The target was queuine tRNA-ribosyltransferase from a Nitrososphaerales archaeon.

Target sequence: MLDYVFGAGVSQALEGREVSIECSKKTGRIKHIYVDGKILATLRPDGGLALTLHGARALLNSKAFRENCVIVSEEAEEAARAGKSIFAKHVIKAGRRIRPGSEVAVLNKRGELLAVGKAVLSAKMMKVFECGVAVKVRTGNA

Starting minibinder: MDKEEILEKIYIPFYKAMQKFAKELKKKVVERLGNENEEIKEEIFEIIDEIQADKAAYFYEELQRFLFA

Predicted complex (target, then binder):
Amino acid sequence: MLDYVFGAGVSQALEGREVSIECSKKTGRIKHIYVDGKILATLRPDGGLALTLHGARALLNSKAFRENCVIVSEEAEEAARAGKSIFAKHVIKAGRRIRPGSEVAVLNKRGELLAVGKAVLSAKMMKVFECGVAVKVRTGNA
Amino acid sequence: MDKEEILEKIYIPFYKAMQKFAKELKKKVVERLGNENEEIKEEIFEIIDEIQADKAAYFYEELQRFLFA
Repeated sequence: MLDYVFGAGVSQALEGREVSIECSKKTGRIKHIYVDGKILATLRPDGGLALTLHGARALLNSKAFRENCVIVSEEAEEAARAGKSIFAKHVIKAGRRIRPGSEVAVLNKRGELLAVGKAVLSAKMMKVFECGVAVKVRTGNA
Repeated sequence: MDKEEILEKIYIPFYKAMQKFAKELKKKVVERLGNENEEIKEEIFEIIDEIQADKAAYFYEELQRFLFA
């Protein structure tokens, strides 16, 4: 499932770690994905996955996961850590898998995790648009 | 025109319209609350942004589902 959502090879970041999956008793659908006893991701109402900060840190060990990341300027770092929206003008680079609705990790230029959230623009649109919300942050890494 | 082109061509103006709408709502919040209540204004702005992001993503997903059904 992780490779279907985030791209081929992403699950390799979890090699050698304790991974478990909790499913809904009623539907059999994935409810939570755990790594090392903590929630990596939960199922979103729209059928996508919502990453925790713990989950994003784990997946960042894979180069493939970078196609689900946005890199933001220094001006946006404090706002991202505080859980505030990321605007298109602050996006330096956006991974190629990103579409509106995608779960993304927000990084600074040094590759440090700032936040996780939902993209509102595709990677292509983030390059073109100078204003407007690019990522609605769900959880900031304060 | 292929389906991906249609999807983008419809989504872009929708996103821009929603962005403009959110901007106007924030402007009204400032007008109503004035120079005071900065912390409350910021919280309301985040609610407006959250609603816009959720609606935009939902529209994209529904349009994609329709076009690629």

All structures and outcomes here were computed, so the verdicts reflect predicted interfaces and not measured affinities.

## Candidate 1: Y15->F

Y15, in the binder's first helix, lay against target V120, L121 and F129 and hydrogen-bonded to the backbone of V133. Y15->F was predicted to impair binding and was dropped. The new residue could not be placed reliably. Phenylalanine keeps the ring but lacks the hydroxyl, suggesting that the backbone hydrogen bond helped hold the binder in position.

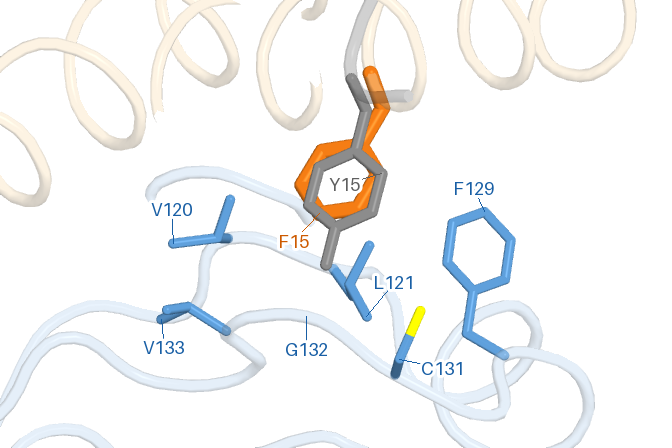
Y15->F near target V120, L121, F129 and V133, with the old side chain gray, the new one orange and target residues blue. Throughout, dashed lines are the polar contacts of just the one model drawn; some don't hold up in repeat predictions, and the text doesn't count them.

## Candidate 2: E46->D

Binder E46, in the second helix, formed a salt bridge with target K136. The predicted effect of E46->D was positive, and it became the baseline. Aspartate kept the bridge, while binder Q19 gained packing and a backbone hydrogen bond with target V133. The shorter acid may have let the helices settle differently without giving up the charge pair.

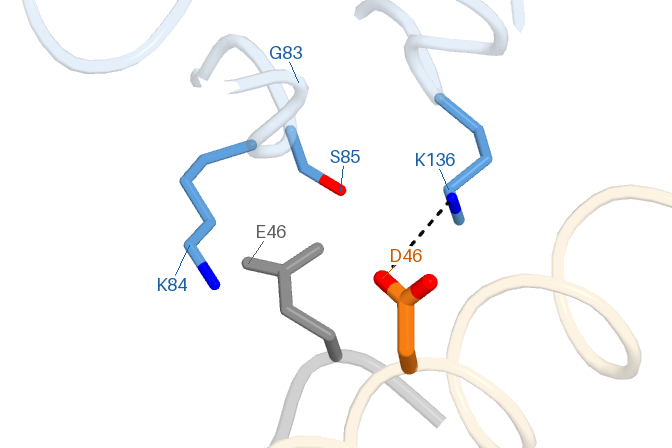
Binder E46->D near target K84, S85 and K136.

## Candidate 3: A57->L

A57, in the binder's second helix, only grazed target P100, G101 and K118. A57->L gave a better predicted binder and was carried forward. Leucine nestled against P100, K118 and V120, probably filling nonpolar space that alanine left open. Binder Y15, K16 and D49 also gained contact with target M125, F129 and F87, respectively, although binder E8 left M125 and Q19 left V133.

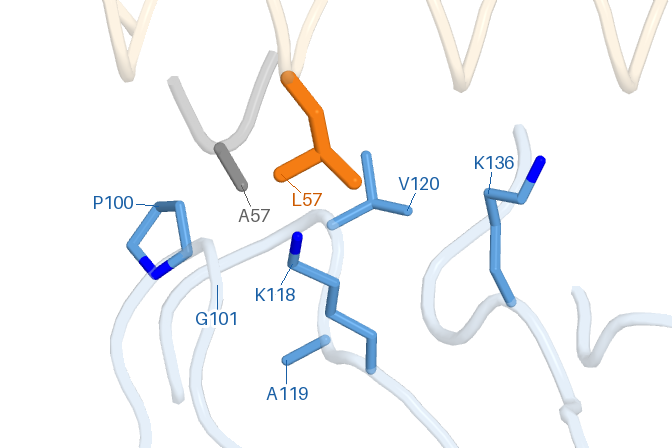
A57->L beside target P100, K118 and V120.

## Candidate 4: D54->N

In the baseline, the binder's second-helix D54 rested against target K136 and formed a salt bridge with it. D54->N was predicted to be neutral and was not kept. Asparagine hydrogen-bonded to the same lysine, so an uncharged polar partner seemed sufficient. Binder I12 and E50 lost contact with target F129 and S85, respectively.

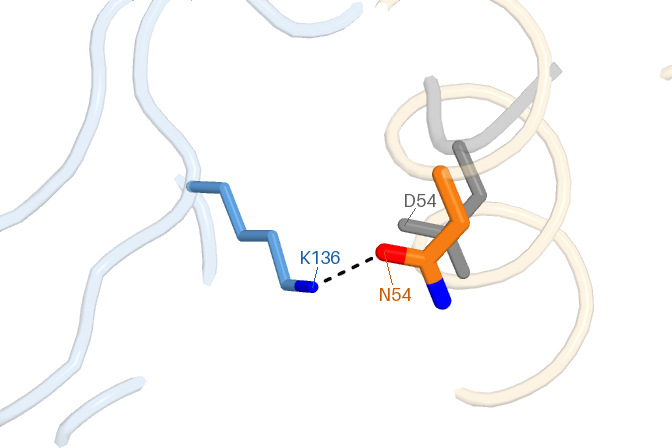
D54->N beside target K136.

## Candidate 5: Y11->W and E42->D

Y11, in the binder's first helix, packed against target P100 and M125 and hydrogen-bonded to the V120 backbone. Second-helix E42 had no lasting target contact. Together, Y11->W and E42->D were predicted to be strongly deleterious, and both were discarded.

Tryptophan touched P100 and L121 but lost the hydrogen bond and M125, which binder Y15 also left. D42 made no stable contact. A bulkier ring without a hydroxyl was the likelier cause, though neither replacement was tested alone.

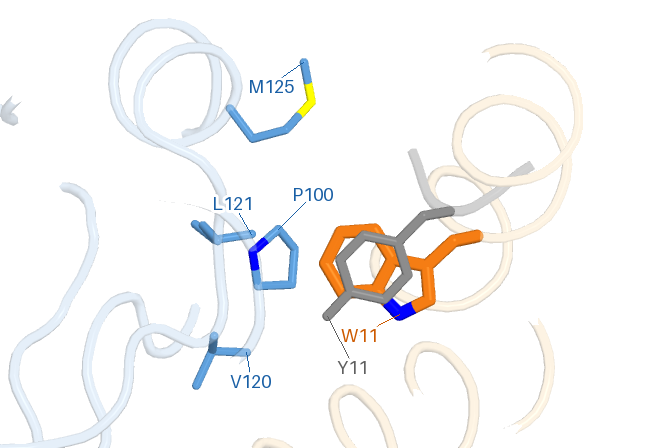
Y11->W near target P100, V120, L121 and M125.

## Candidate 6: K16->I and A56->D

The binder's first-helix K16 leaned on target F129, and its second-helix A56 just brushed V120. Combining K16->I with A56->D left predicted binding about the same, so the baseline stood. Isoleucine stayed on F129, aspartate packed against V120, and binder Y15 gained a hydrogen bond to the target's C131 backbone. Lysine's hydrocarbon stretch may already have served the aromatic ring well, though opposing effects of the replacements could not be excluded.

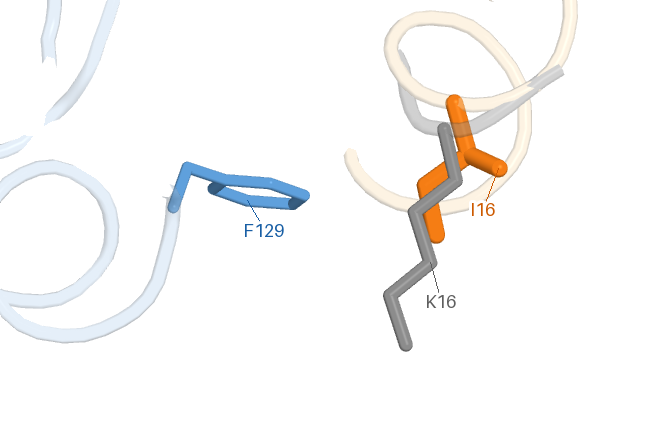
K16->I beside target F129.

## Candidate 7: E61->R

E61, in the binder's second helix, formed a salt bridge with target K118 but also sat near the like charge of target D46. The predicted effect of E61->R was negligible, and it was not adopted. Arginine packed against target D46 and hydrogen-bonded to its backbone, but the K118 bridge was gone. With both an acid and a base nearby, reversing the charge probably traded one advantage for another.

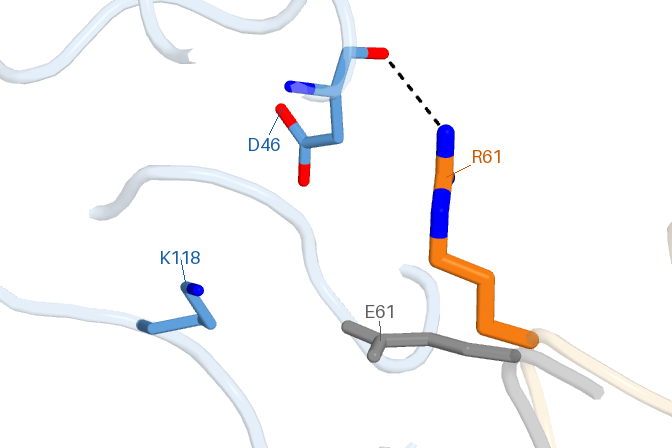
E61->R near target D46 and K118.

## Candidate 8: Q64->K

Q64, late in the binder's second helix, had no persistent target contact. Q64->K was neither a better nor a poorer predicted binder and was set aside. Lysine found no partner either. Binder E61 lost its bridge to target K118, suggesting that this pair was dispensable.

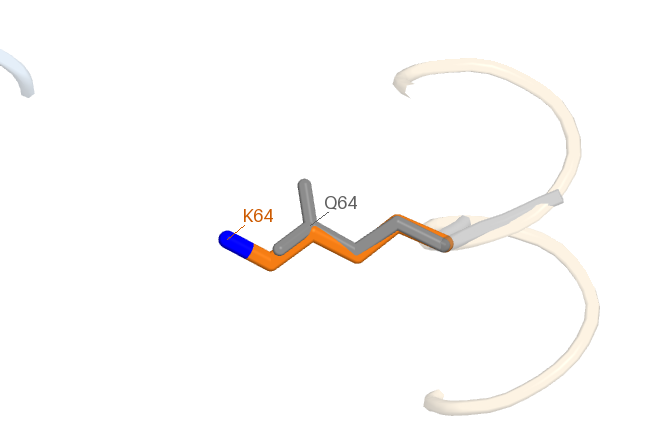
Q64->K, with no target residue close enough to draw.

## Candidate 9: E43->K

The binder's second-helix E43 did not consistently touch the target. E43->K was predicted to be neutral, and the baseline remained. Lysine also stayed off the interface, which probably explained why the charge reversal mattered so little.

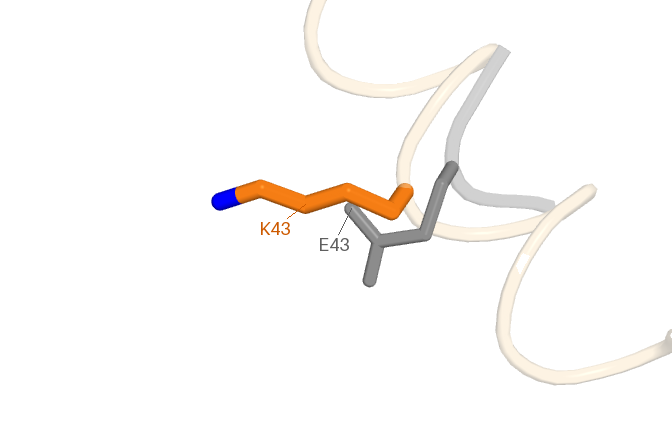
E43->K, with no target residue within drawing range.

## Candidate 10: D49->G

D49, in the binder's second helix, packed against target F87. The predicted effect of D49->G was negative, so aspartate stayed. Glycine lost F87 and made only glancing contact with V133. Removing the side chain probably left a gap, and glycine's flexibility may also have weakened the helix.

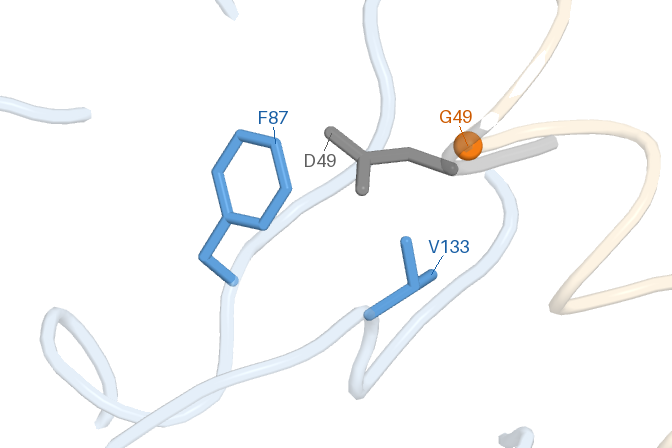
D49->G near target F87 and V133.

## Candidate 11: I12->L

The binder's first-helix I12 sat against target M125 and F129. Predicted binding was essentially unchanged by I12->L, which was not retained. Leucine kept F129 but lost M125. This nonpolar patch appeared to tolerate either branching pattern in a side chain of this size.

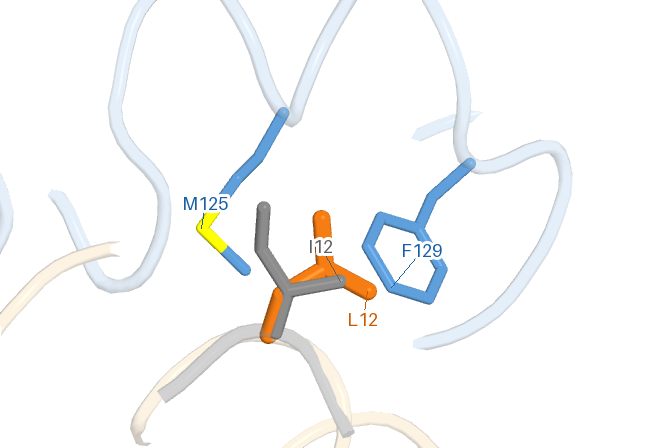
I12->L beside target M125 and F129.

## Candidate 12: A56->S and Y58->D

In the binder's second helix, A56 lightly touched target V120, while Y58 had no stable target contact. A56->S with Y58->D was predicted to improve binding, and both entered the baseline.

Serine still only skimmed V120, and D58 remained off the interface. Binder Y15 and Q52 gained hydrogen bonds to the backbones of target C131 and V133, respectively. Binder Q19 lost target G132, E50 lost its bond to S85, and E61 lost its bridge to K118. A subtle repositioning may have favored the backbone bonds, but neither replacement could be credited individually.

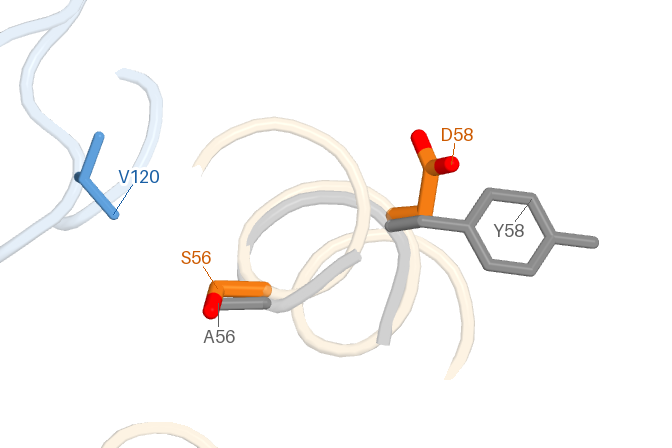
A56->S and Y58->D, with target V120.

## Candidate 13: A69->S

A69, at the binder's C-terminus, made no lasting contact with the target. A69->S had no appreciable predicted effect and was left out. Serine was likewise unpaired, although binder E50 gained packing against target K136. The terminus was probably too remote for an added hydroxyl to matter.

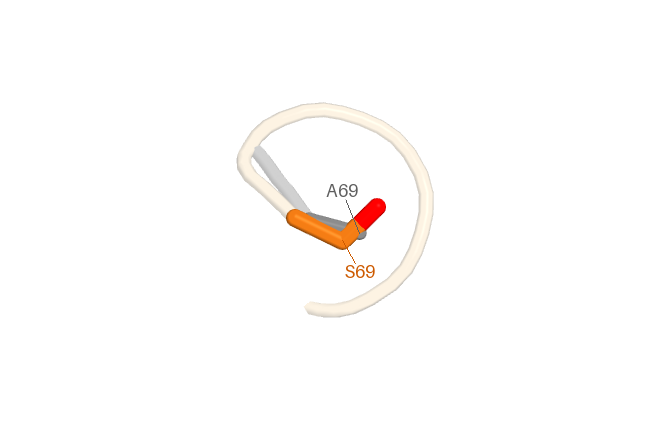
A69->S, with no target residue near enough to show.

## Candidate 14: Q19->D

Q19, in the binder's first helix, rested on target C131. Q19->D was predicted to be neutral, so glutamine remained. The shorter aspartate scarcely reached C131 and G132. Binder D46 and A53 gained contact with target K84 and K136, respectively, while Y15 left target M125 and both Q52 and A53 lost contacts with V133. These shifts may have balanced out.

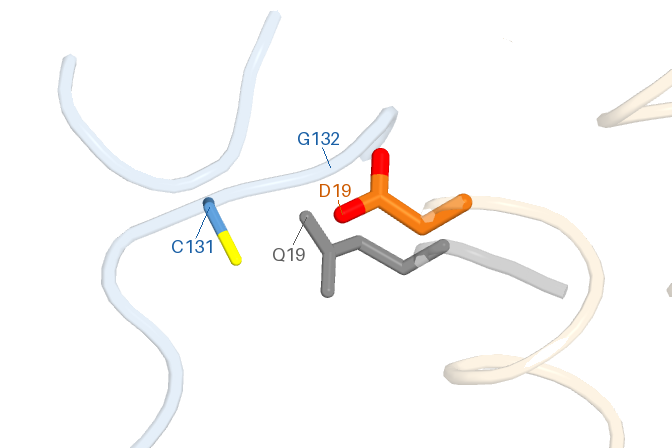
Q19->D near target C131 and G132.

## Candidate 15: E50->H

The binder's second-helix E50 formed a salt bridge with target K136. E50->H gave a comparable predicted binder and was not carried forward. Histidine packed against K136 instead, as did binder A53 and D54, amid small contact shifts elsewhere. The lysine apparently did not need an acid at this position.

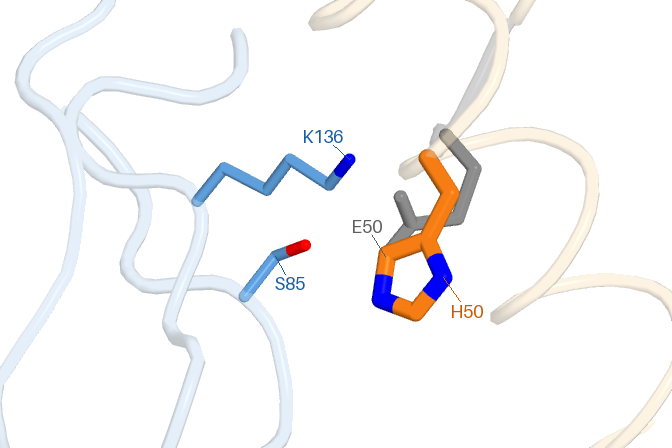
E50->H near target S85 and K136.

## Candidate 16: M18->V

M18, in the binder's first helix, had no sustained target contact. M18->V was predicted to be beneficial and joined the baseline. Valine did not engage the target either. Binder Q19, D46 and A53 gained packing with target G132, K84 and K136, respectively, while the Y15–M125, E50–K136 and A53–V133 binder–target contacts disappeared. Similar shifts had accompanied neutral candidates, so they did not explain the gain. Altered packing within the binder was one possibility.

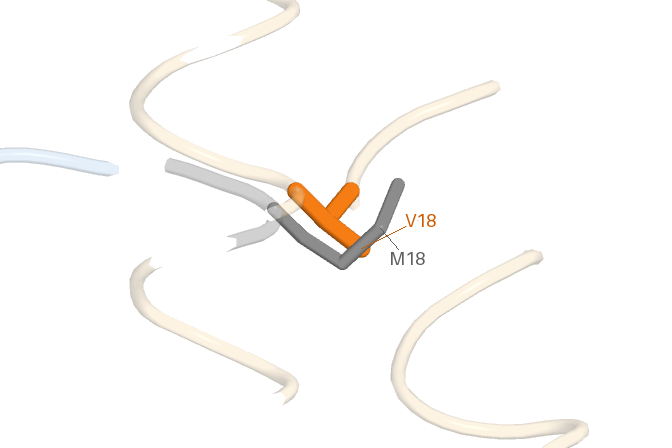
M18->V, with no target residue close enough to display.

## Candidate 17: E36->K

E36, in the loop between the binder's helices, had no regular target partner. E36->K produced a poorer predicted binder and was discarded. Lysine made no stable contact either, leaving the result unexplained by the interface.

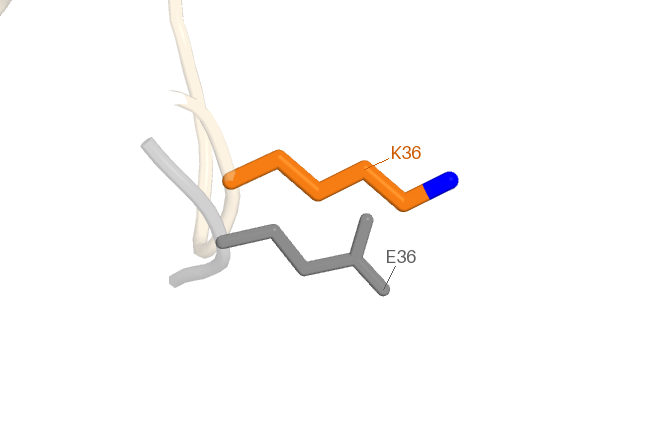
E36->K, with no target residue near enough to draw.

## Candidate 18: E50->D

By this point, the binder's second-helix E50 no longer held a steady target contact. The predicted effect of E50->D was neutral, and the baseline was kept. Aspartate only brushed target S85 and K136. Like the histidine result, this suggested that position 50 contributed little.

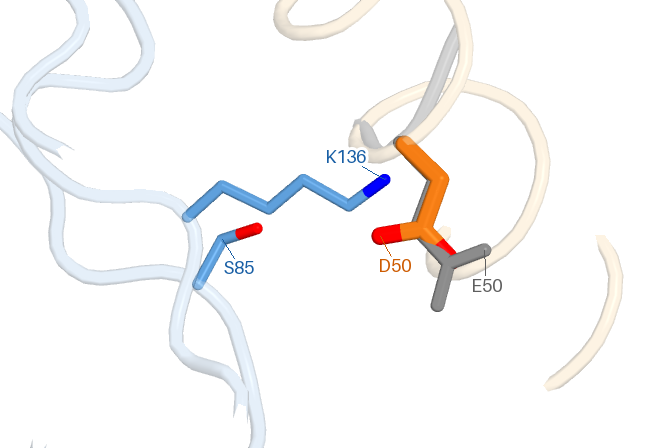
E50->D near target S85 and K136.

## Final design and the target's preferences

The best design was candidate 16, carrying M18->V, E46->D, A56->S, A57->L and Y58->D. It was a far better predicted binder than the start, and its interface was modelled with confidence.

Final sequence: MDKEEILEKIYIPFYKAVQKFAKELKKKVVERLGNENEEIKEEIFDIIDEIQADKSLDFYEELQRFLFA

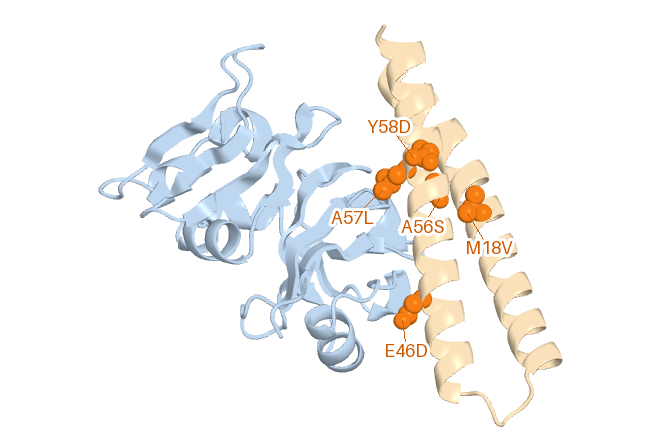
The final complex, with the target pale blue, the binder pale orange and side chains that differ from the start as orange spheres.

The predictions favored tyrosines at binder positions 11 and 15, combining ring packing with hydrogen bonds to the target backbone. Y11 covered target P100 and M125 and bonded to V120, while Y15 covered V120, L121, F129 and G132 and bonded to V133. The evidence was more direct for Y15, because Y11 was only replaced as part of a pair. Around these anchors, the models preferred leucine to alanine at binder position 57, against target P100, K118 and V120. They accepted isoleucine or leucine at position 12, against target F129, and preferred aspartate to glycine at position 49, against target F87.

Polar positions were mostly more forgiving. Aspartate was favored over glutamate at binder position 46, which ended up against target K84. Position 54 accepted an acid or an amide facing target K136, and positions 19, 50 and 61 tolerated the replacements tried. Binder Q52 supplied another hydrogen bond to the target's V133 backbone, and E4 and E42 ended in salt bridges with target R99 and K84, though none of these contacts was tested alone. Away from direct packing, the predictions favored V18 and the combination of S56 with D58, for reasons that remained uncertain.

The changes to avoid, according to the predictions, were removing the Y15 hydroxyl, putting glycine at position 49, reversing the charge of loop residue E36, and introducing W11 together with D42.